# Designing a minibinder against a Clostridiaceae GTP pyrophosphokinase

Target, GTP pyrophosphokinase from Clostridiaceae: MSLPLFERALALTSVKHAGQKDKGDDHYVMHVIRVMMGVETHEEKIVALLHDLLEDTDMTGEELIELGFKEKTVRQVELLSRKEGEVYMDYIERLAEDHTAIRVKLSDLRDNLRRTRIKEKLSDDDLERLKKYHRAEEYLLEVLHGENRKNEKNMEE

Starting binder: MSLDELLDKLQTSPNLSKEEQKELMEEIKKRIDKIFKKHGGIENEEIIKEIFEYFEEVMEDAEKR

Co-folded model of the target and the binder:
């Protein structure tokens, strides 16, 4: 792979999610692209492009390393991958250790919330997902706000 | 300019003229088309079309700000 890492991530995710549909019948790769566009830095965008590969495909973290992605990037993707049997809020609390993982997950949640709210029919399962997503979003925003407060105190010294 | 920098410009540069917007979108399309041809081809034209329609919307939203 001679492509820069961002382009490499885009190429990889497009191949690995090919033919995959989300629950709303949209091409799954479009969700991934919207999540990437919802974050800011070069590093965040790469993590966003890769964020579902370990959870949704047969890709492994070792394979991502072999493709040239940094260990830090792969760890962040691993944080964003819910473990089998993991309670959802435990997963959210675990990924909150990393600022990049928080920002990517917030973008993921915002896209999931938007897509669920615009459905013509909301099932009981849809309503439970909305509650779960809002709860996670509130938690992550609070963690991010608290970290910003700490950083501001350190700079004032 | 890298592809992610071009995409960032698309989102954050409300000062672009219509000509500049067209040139930016054309460069982004060129880069993405090259990537898809080289690394698995066309996944399909439908998805590429949806990506560019989405990028058009992003640029329009940035302009409104």
């Amino acid at each position: 792979m001679s492509l820069p890492l961002f382009e490499r991530a885009l190429a990889l995710t497009s191949v690995k999610h090919a033919g995959q549909k989300d629950k709303g019948d949209d091409h799954y790769v479009m969700h991934v692209i919207r999540v990437m566009m919802g974050v800011e830095t070069h590093e965040e965008k790469i993590v966003a492009l890769l964020h579902d590969l370990l959870e949704d495909t047969d890709m492994t973290g070792e394979e991502l390393i072999e493709l040239g992605f940094k260990e830090k990037t792969v760890r962040q993707v691993e944080l964003l991958s819910r473990k089998e049997g993991e309670v959802y809020m435990d997963y959210i609390e675990r990924l909150a250790e990393d600022h990049t993982a928080i920002r990517v997950k917030l973008s993921d949640l915002r896209d999931n919330l938007r897509r669920t709210r615009i459905k013509e029919k909301l099932s009981d399962d849809d309503l439970e997902r909305l509650k779960k997503y809002h709860r996670a979003e509130e938690y992550l925003l609070e963690v991010l706000h608290g970290e910003n407060r700490k950083n501001e105190k350190n700079m004032e010294e | 300019m890298s592809l992610d920098e071009l995409l960032d410009k698309l989102q954050t540069s409300p000062n672009l003229s219509k000509e500049e917007q067209k040139e930016l979108m054309e460069e982004i399309k060129k880069r993405i088309d090259k990537i898809f041809k080289k690394h698995g081809g066309i996944e399909n034209e439908e998805i590429i079309k949806e990506i560019f329609e989405y990028f058009e919307e992003v640029m329009e939203d940035a302009e409104k700000r």

All structures and effects on binding described here were computed, not measured.

## Mutant 1

D4Y/I35V/F36Q/E50A was much less likely to bind than the starting design, by the model. In binder helix 1, tyrosine kept D4's contact with target F6 but lost its hydrogen bond to target H42. The smaller V35 and A50 no longer held target E7/A11 and M30, respectively, and Q36 gave up F36's contact with target S14. The binder shifted, plausibly because several footholds disappeared together.

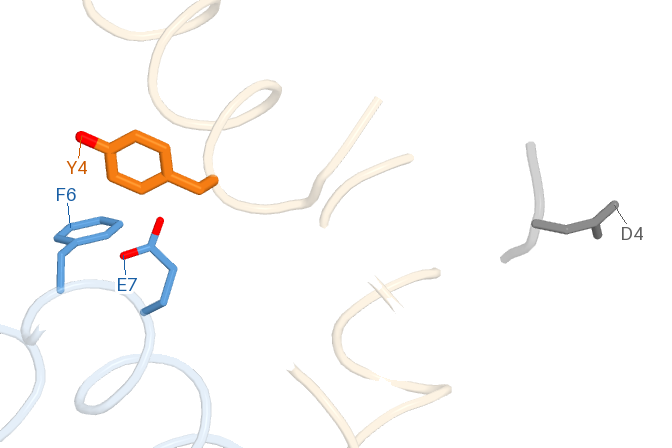
D4Y near target F6 and E7, with the old binder laid onto the new pose; old side chains are gray, new ones orange and target residues blue. Dashes in these pictures mark polar contacts in a single prediction; the description keeps to bonds found in a majority of the models.

## Mutant 2

L7V/D8S/E50R/F55Y was computed to be strongly unfavorable. The model could not place it reliably, leaving only the old contacts to interpret. Binder L7 had rested against target F6, M36 and M37, and binder F55 against target I33 and M37. Shortening the leucine and adding a hydroxyl to the ring may both have suited this hydrophobic patch poorly.

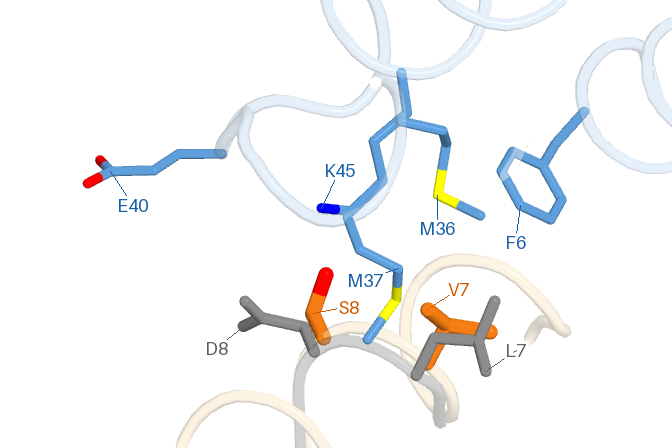
L7V and D8S with target F6, M36, M37, E40 and K45.

## Mutant 3

L7W/Q11Y/I47H was predicted to diminish binding sharply, and its position on the target was uncertain. Binder Q11 had hydrogen-bonded to the backbone of target M37, and binder I47 had met target H27 and V29. Large rings at 7 and 11, one helical turn apart, may have crowded the surface around target M37.

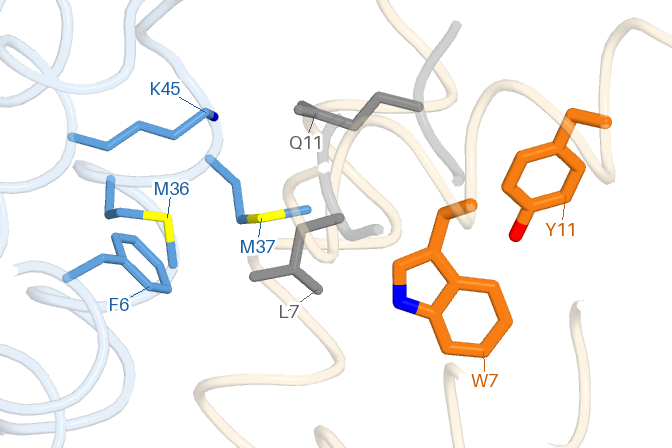
L7W and Q11Y laid onto the earlier pose, with target F6, M36, M37 and K45.

## Mutant 4

With Q11V/F36L/E46L, binding became far less likely by the model, and no dependable complex emerged. Valine cannot make the side-chain hydrogen bond that binder Q11 offered target M37. That was one possible cause, though the binder also lost the ring that had touched target S14.

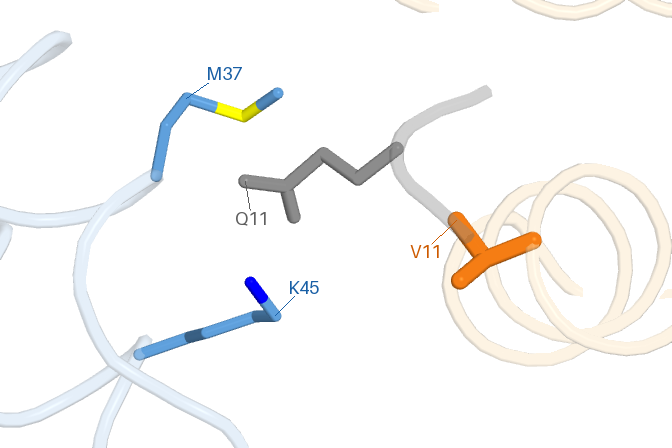
Q11V laid onto the earlier pose, with target M37 and K45.

## Mutant 5

L3W/D4Y/F55W was computed to be highly unfavorable, with no trustworthy placement. Binder L3 had lain against target F6 and E7. Tryptophan may have been too bulky there or at binder position 55, beside target I33 and M37, while the carboxylate that bonded to target H42 was again removed.

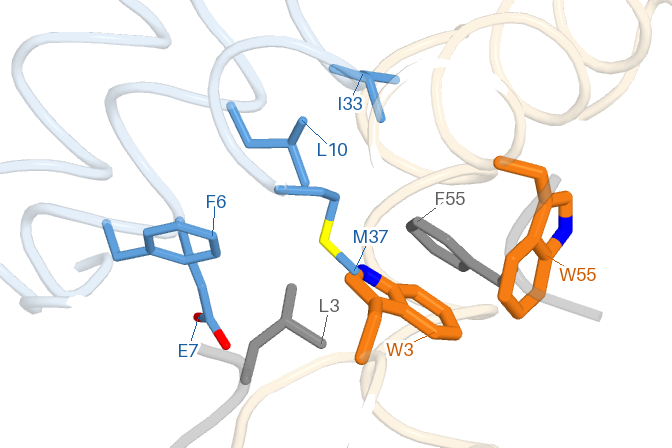
F55W and L3W laid onto the earlier pose, with target F6, E7, L10, I33 and M37.

## Mutant 6

For D4P/Q11M/E50D/Y54D, the model predicted greatly diminished binding and left the pose unresolved. Binder Y54, in helix 3, had covered target M30, I33, R34 and M37, a largely nonpolar surface that a short, charged aspartate would match poorly. P4 and M11 also removed hydrogen-bonding side chains from helix 1.

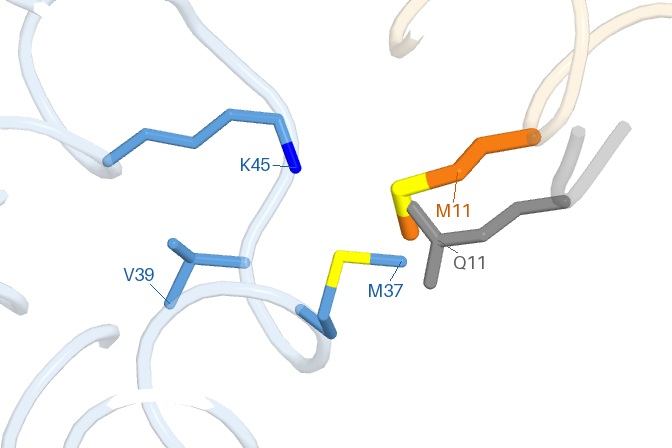
Q11M laid onto the earlier pose, with target M37, V39 and K45.

## Mutant 7

F36L/E43D/I47V/Y54F was less likely to bind, by the model. Binder F54 retained target I33, R34 and M37 but lost M30, and the shorter V47 kept target H27 but lost V29. Binder L36 touched target L10 instead of S14, while D43, like E43, made no lasting contact. Thinner coverage by helix 3 may have outweighed gains elsewhere, including a hydrogen bond from binder Q11 to target K45.

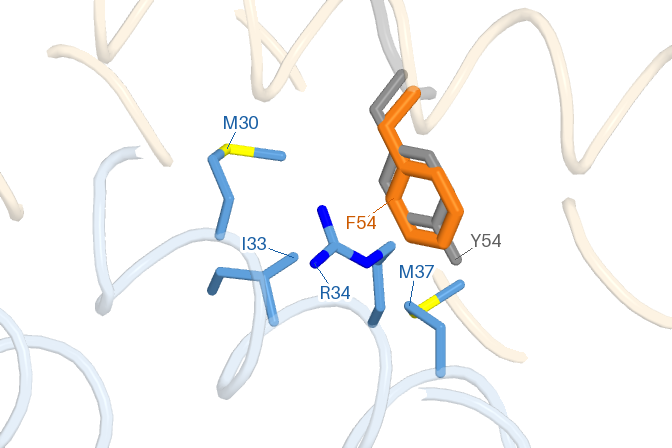
Y54F with target M30, I33, R34 and M37.

## Mutant 8

F36P/E43K/E46H/I51M was predicted to diminish binding severely, and the model found no convincing arrangement. Proline lacks a backbone NH and could have distorted binder helix 2. Flexible methionine may also have fitted target M30 and I33 less snugly than binder I51 had.

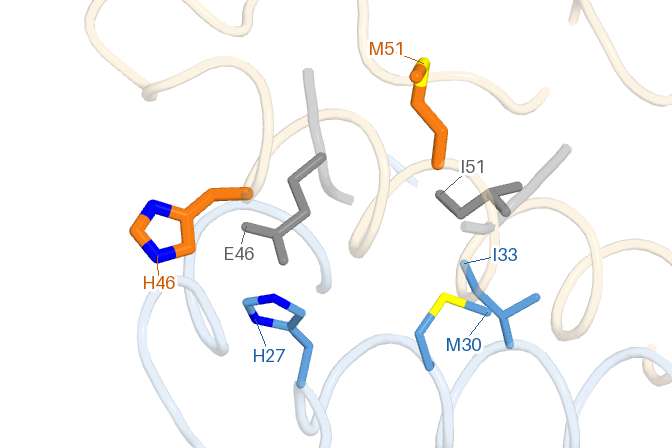
I51M and E46H laid onto the earlier pose, with target H27, M30 and I33.

## Mutant 9

I35L/E43N/E50D was predicted to boost binding and replaced the starting design as the running best. In binder helix 2, I35 had touched target E7 and A11; leucine kept these and added target L3 and L10, perhaps because its branch lies farther from the backbone. Binder loop residue N43 now met target H27, which also gained a hydrogen bond from binder E46. Binder D50 stayed against target M30. Broader hydrophobic contact was a plausible benefit, but no mutation was tested alone.

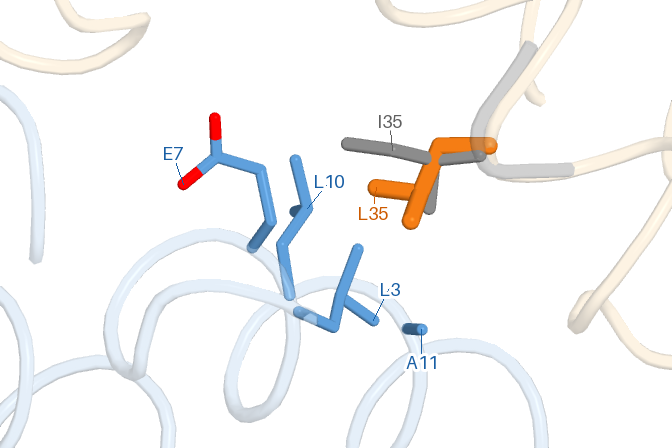
I35L with target L3, E7, L10 and A11.

## Mutant 10

D8A/E46V/I51N was far less likely to bind than the new running best, by the model, and could not be positioned with confidence. It removed the groups behind binder D8's salt bridge to target K45 and binder E46's hydrogen bond to target H27. Polar N51 was also probably a poor partner for target M30 and I33.

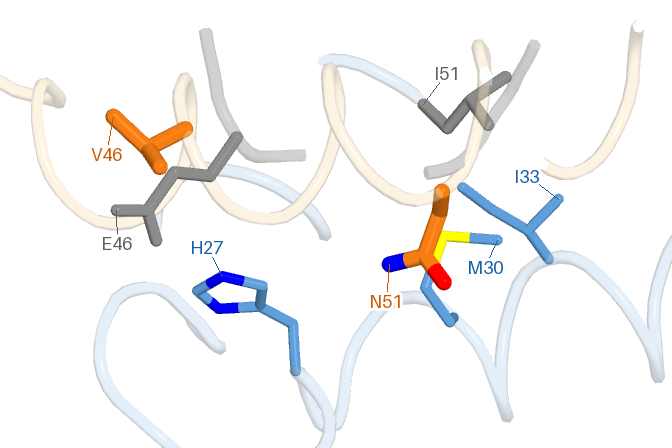
I51N and E46V laid onto the earlier pose, with target H27, M30 and I33.

## Mutant 11

D4E/L7F/D50E was computed to be very unfavorable. Binder E4 kept the hydrogen bond to target H42, and F7 had the same neighbors as L7. The longer E50 bonded to the backbone of target H27 but approached the like-charged target D26. Meanwhile, binder Y54 lost target I33 and binder F55 lost target M37. Repulsion and displacement by the larger ring were possible causes, although the starting design had also carried E50.

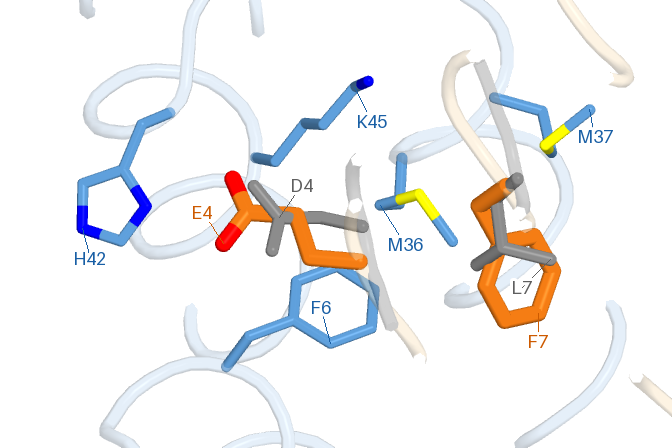
L7F and D4E with target F6, M36, M37, H42 and K45.

## Mutant 12

A steep fall in predicted binding followed D8L/L10K/R31A/Y54I, for which the pose was uncertain. Two binder salt bridges became impossible, D8 to target K45 and R31 to target E7. Isoleucine probably could not span the surface that binder Y54 had covered. Binder L10 had only grazed target M37.

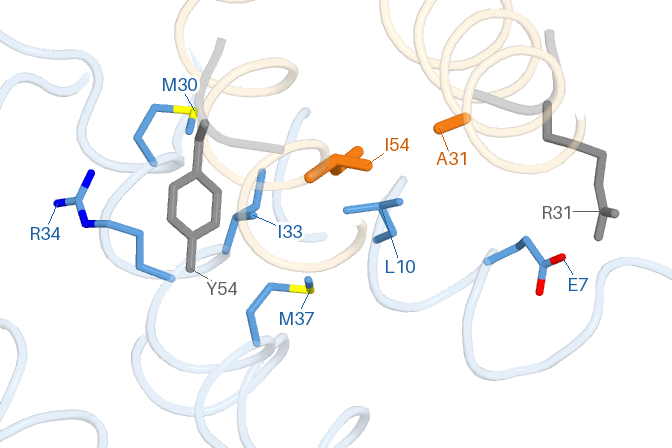
Y54I and R31A laid onto the earlier pose, with target E7, L10, M30, I33, R34 and M37.

## Mutant 13

The model rated L3Y/D8H/Y54Q much less likely to bind and offered no reliable complex. The binder again lost the negative charge facing target K45 and the ring over target M30, I33, R34 and M37. Tyrosine may also have been oversized for binder L3's place beside target F6.

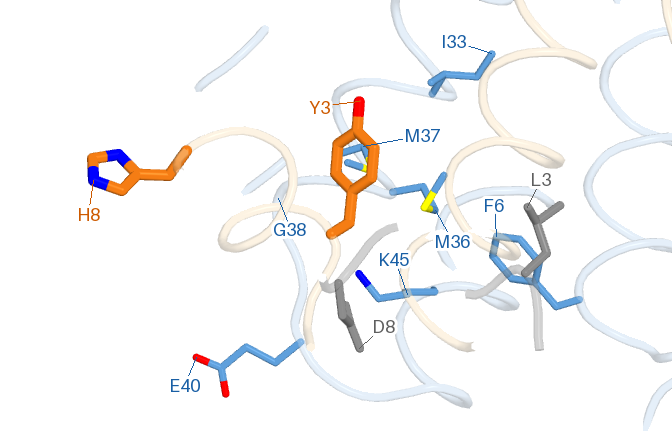
L3Y and D8H laid onto the earlier pose, with target F6, I33, M36, M37, G38, E40 and K45.

## Mutant 14

L3A/L7I/F36E/H39F was computed to be strongly unfavorable, with its placement unsettled. Shrinking one binder leucine and reshaping the other may have loosened the fit around target F6. Binder E36 also put a charge where a ring had met target L10 and S14, and F39 replaced the histidine adjoining target L3.

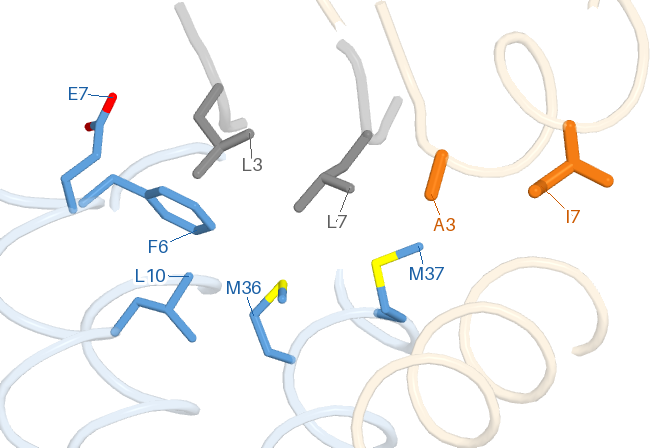
L7I and L3A laid onto the earlier pose, with target F6, E7, L10, M36 and M37.

## Mutant 15

D4E/F36L/I42N/I47L was computed to be favorable and became the running best. The longer binder E4 kept target F6 and the hydrogen bond to H42 while lying more fully against target H42 and K45. Binder L47 added target M30 to H27 and V29. Although binder L36 only brushed the target and N42 lost I42's contact with target A18, the backbone of binder G40 gained a hydrogen bond to target S14. D4E and F36L had both appeared in unfavorable mutants, so the gain could be credited only to the combination.

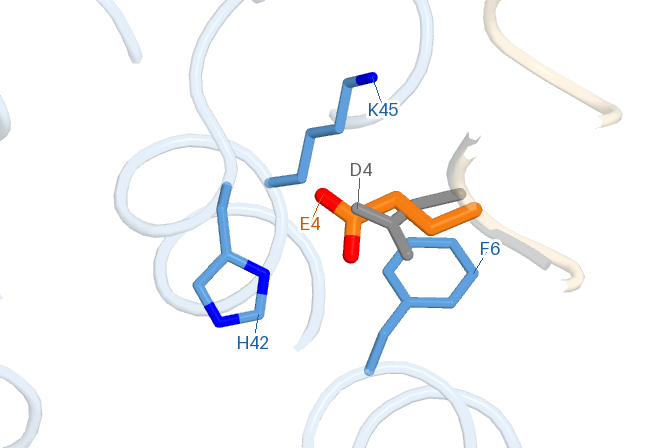
D4E with target F6, H42 and K45.

## Mutant 16

E26K/G40A/N42I left predicted binding essentially unchanged and was not carried forward. Binder position 26 stayed out of contact. In the binder loop, A40 traded glycine's hydrogen bond to target S14 for contact with target A11, and I42 reached target S14 and V15. These changes may have offset one another.

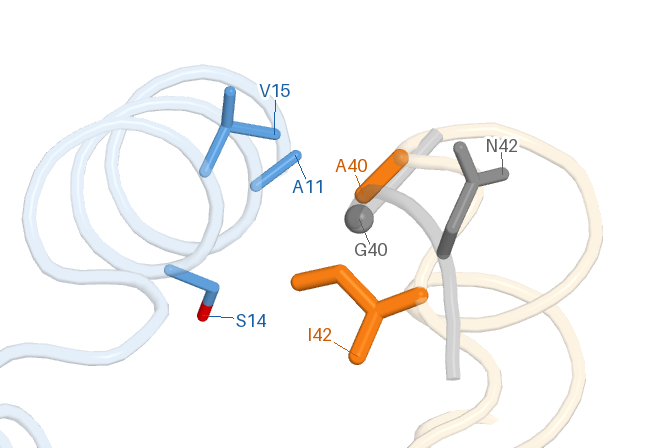
G40A and N42I with target A11, S14 and V15.

## What the predictions favor

The best design overall was mutant 15, carrying D4E/I35L/F36L/I42N/E43N/I47L/E50D relative to the start.

Final binder: MSLEELLDKLQTSPNLSKEEQKELMEEIKKRIDKLLKKHGGNNNEELIKDIFEYFEEVMEDAEKR

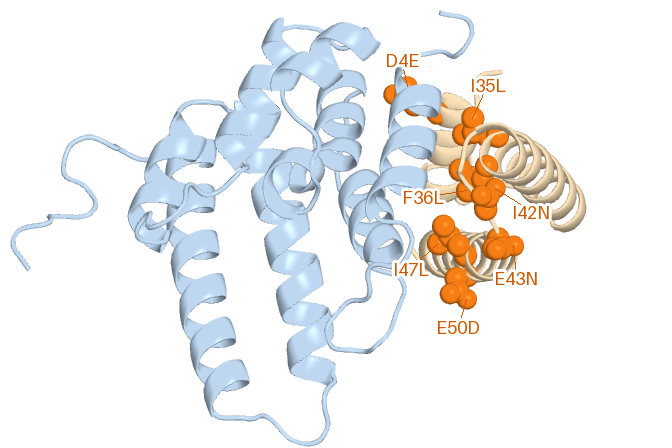
The final complex, with the target pale blue, the binder pale orange and side chains that differ from the start as orange spheres.

The predictions favored a well-fitted hydrophobic core. Binder L3 and L7 flanked target F6, and binder L35 spanned target L3, E7, L10 and A11. In helix 3, binder L47 and I51, with aromatic Y54 and F55, covered the target from H27 and V29 through M30 and I33 to M37. Around this core, the model favored acidic binder residues at 4 and 8, facing target H42 and K45, glutamine at 11 for the backbone of target M37, and aspartate at 50 beside target M30.

Every mutant that replaced binder L3, L7, D8, Q11, I51, Y54 or F55 was predicted to bind less well, though always alongside other mutations. The predictions therefore argue for keeping those side chains, and for avoiding extra bulk, shortened side chains or new polar groups in the core, as well as the loss of the acids facing target H42 and K45.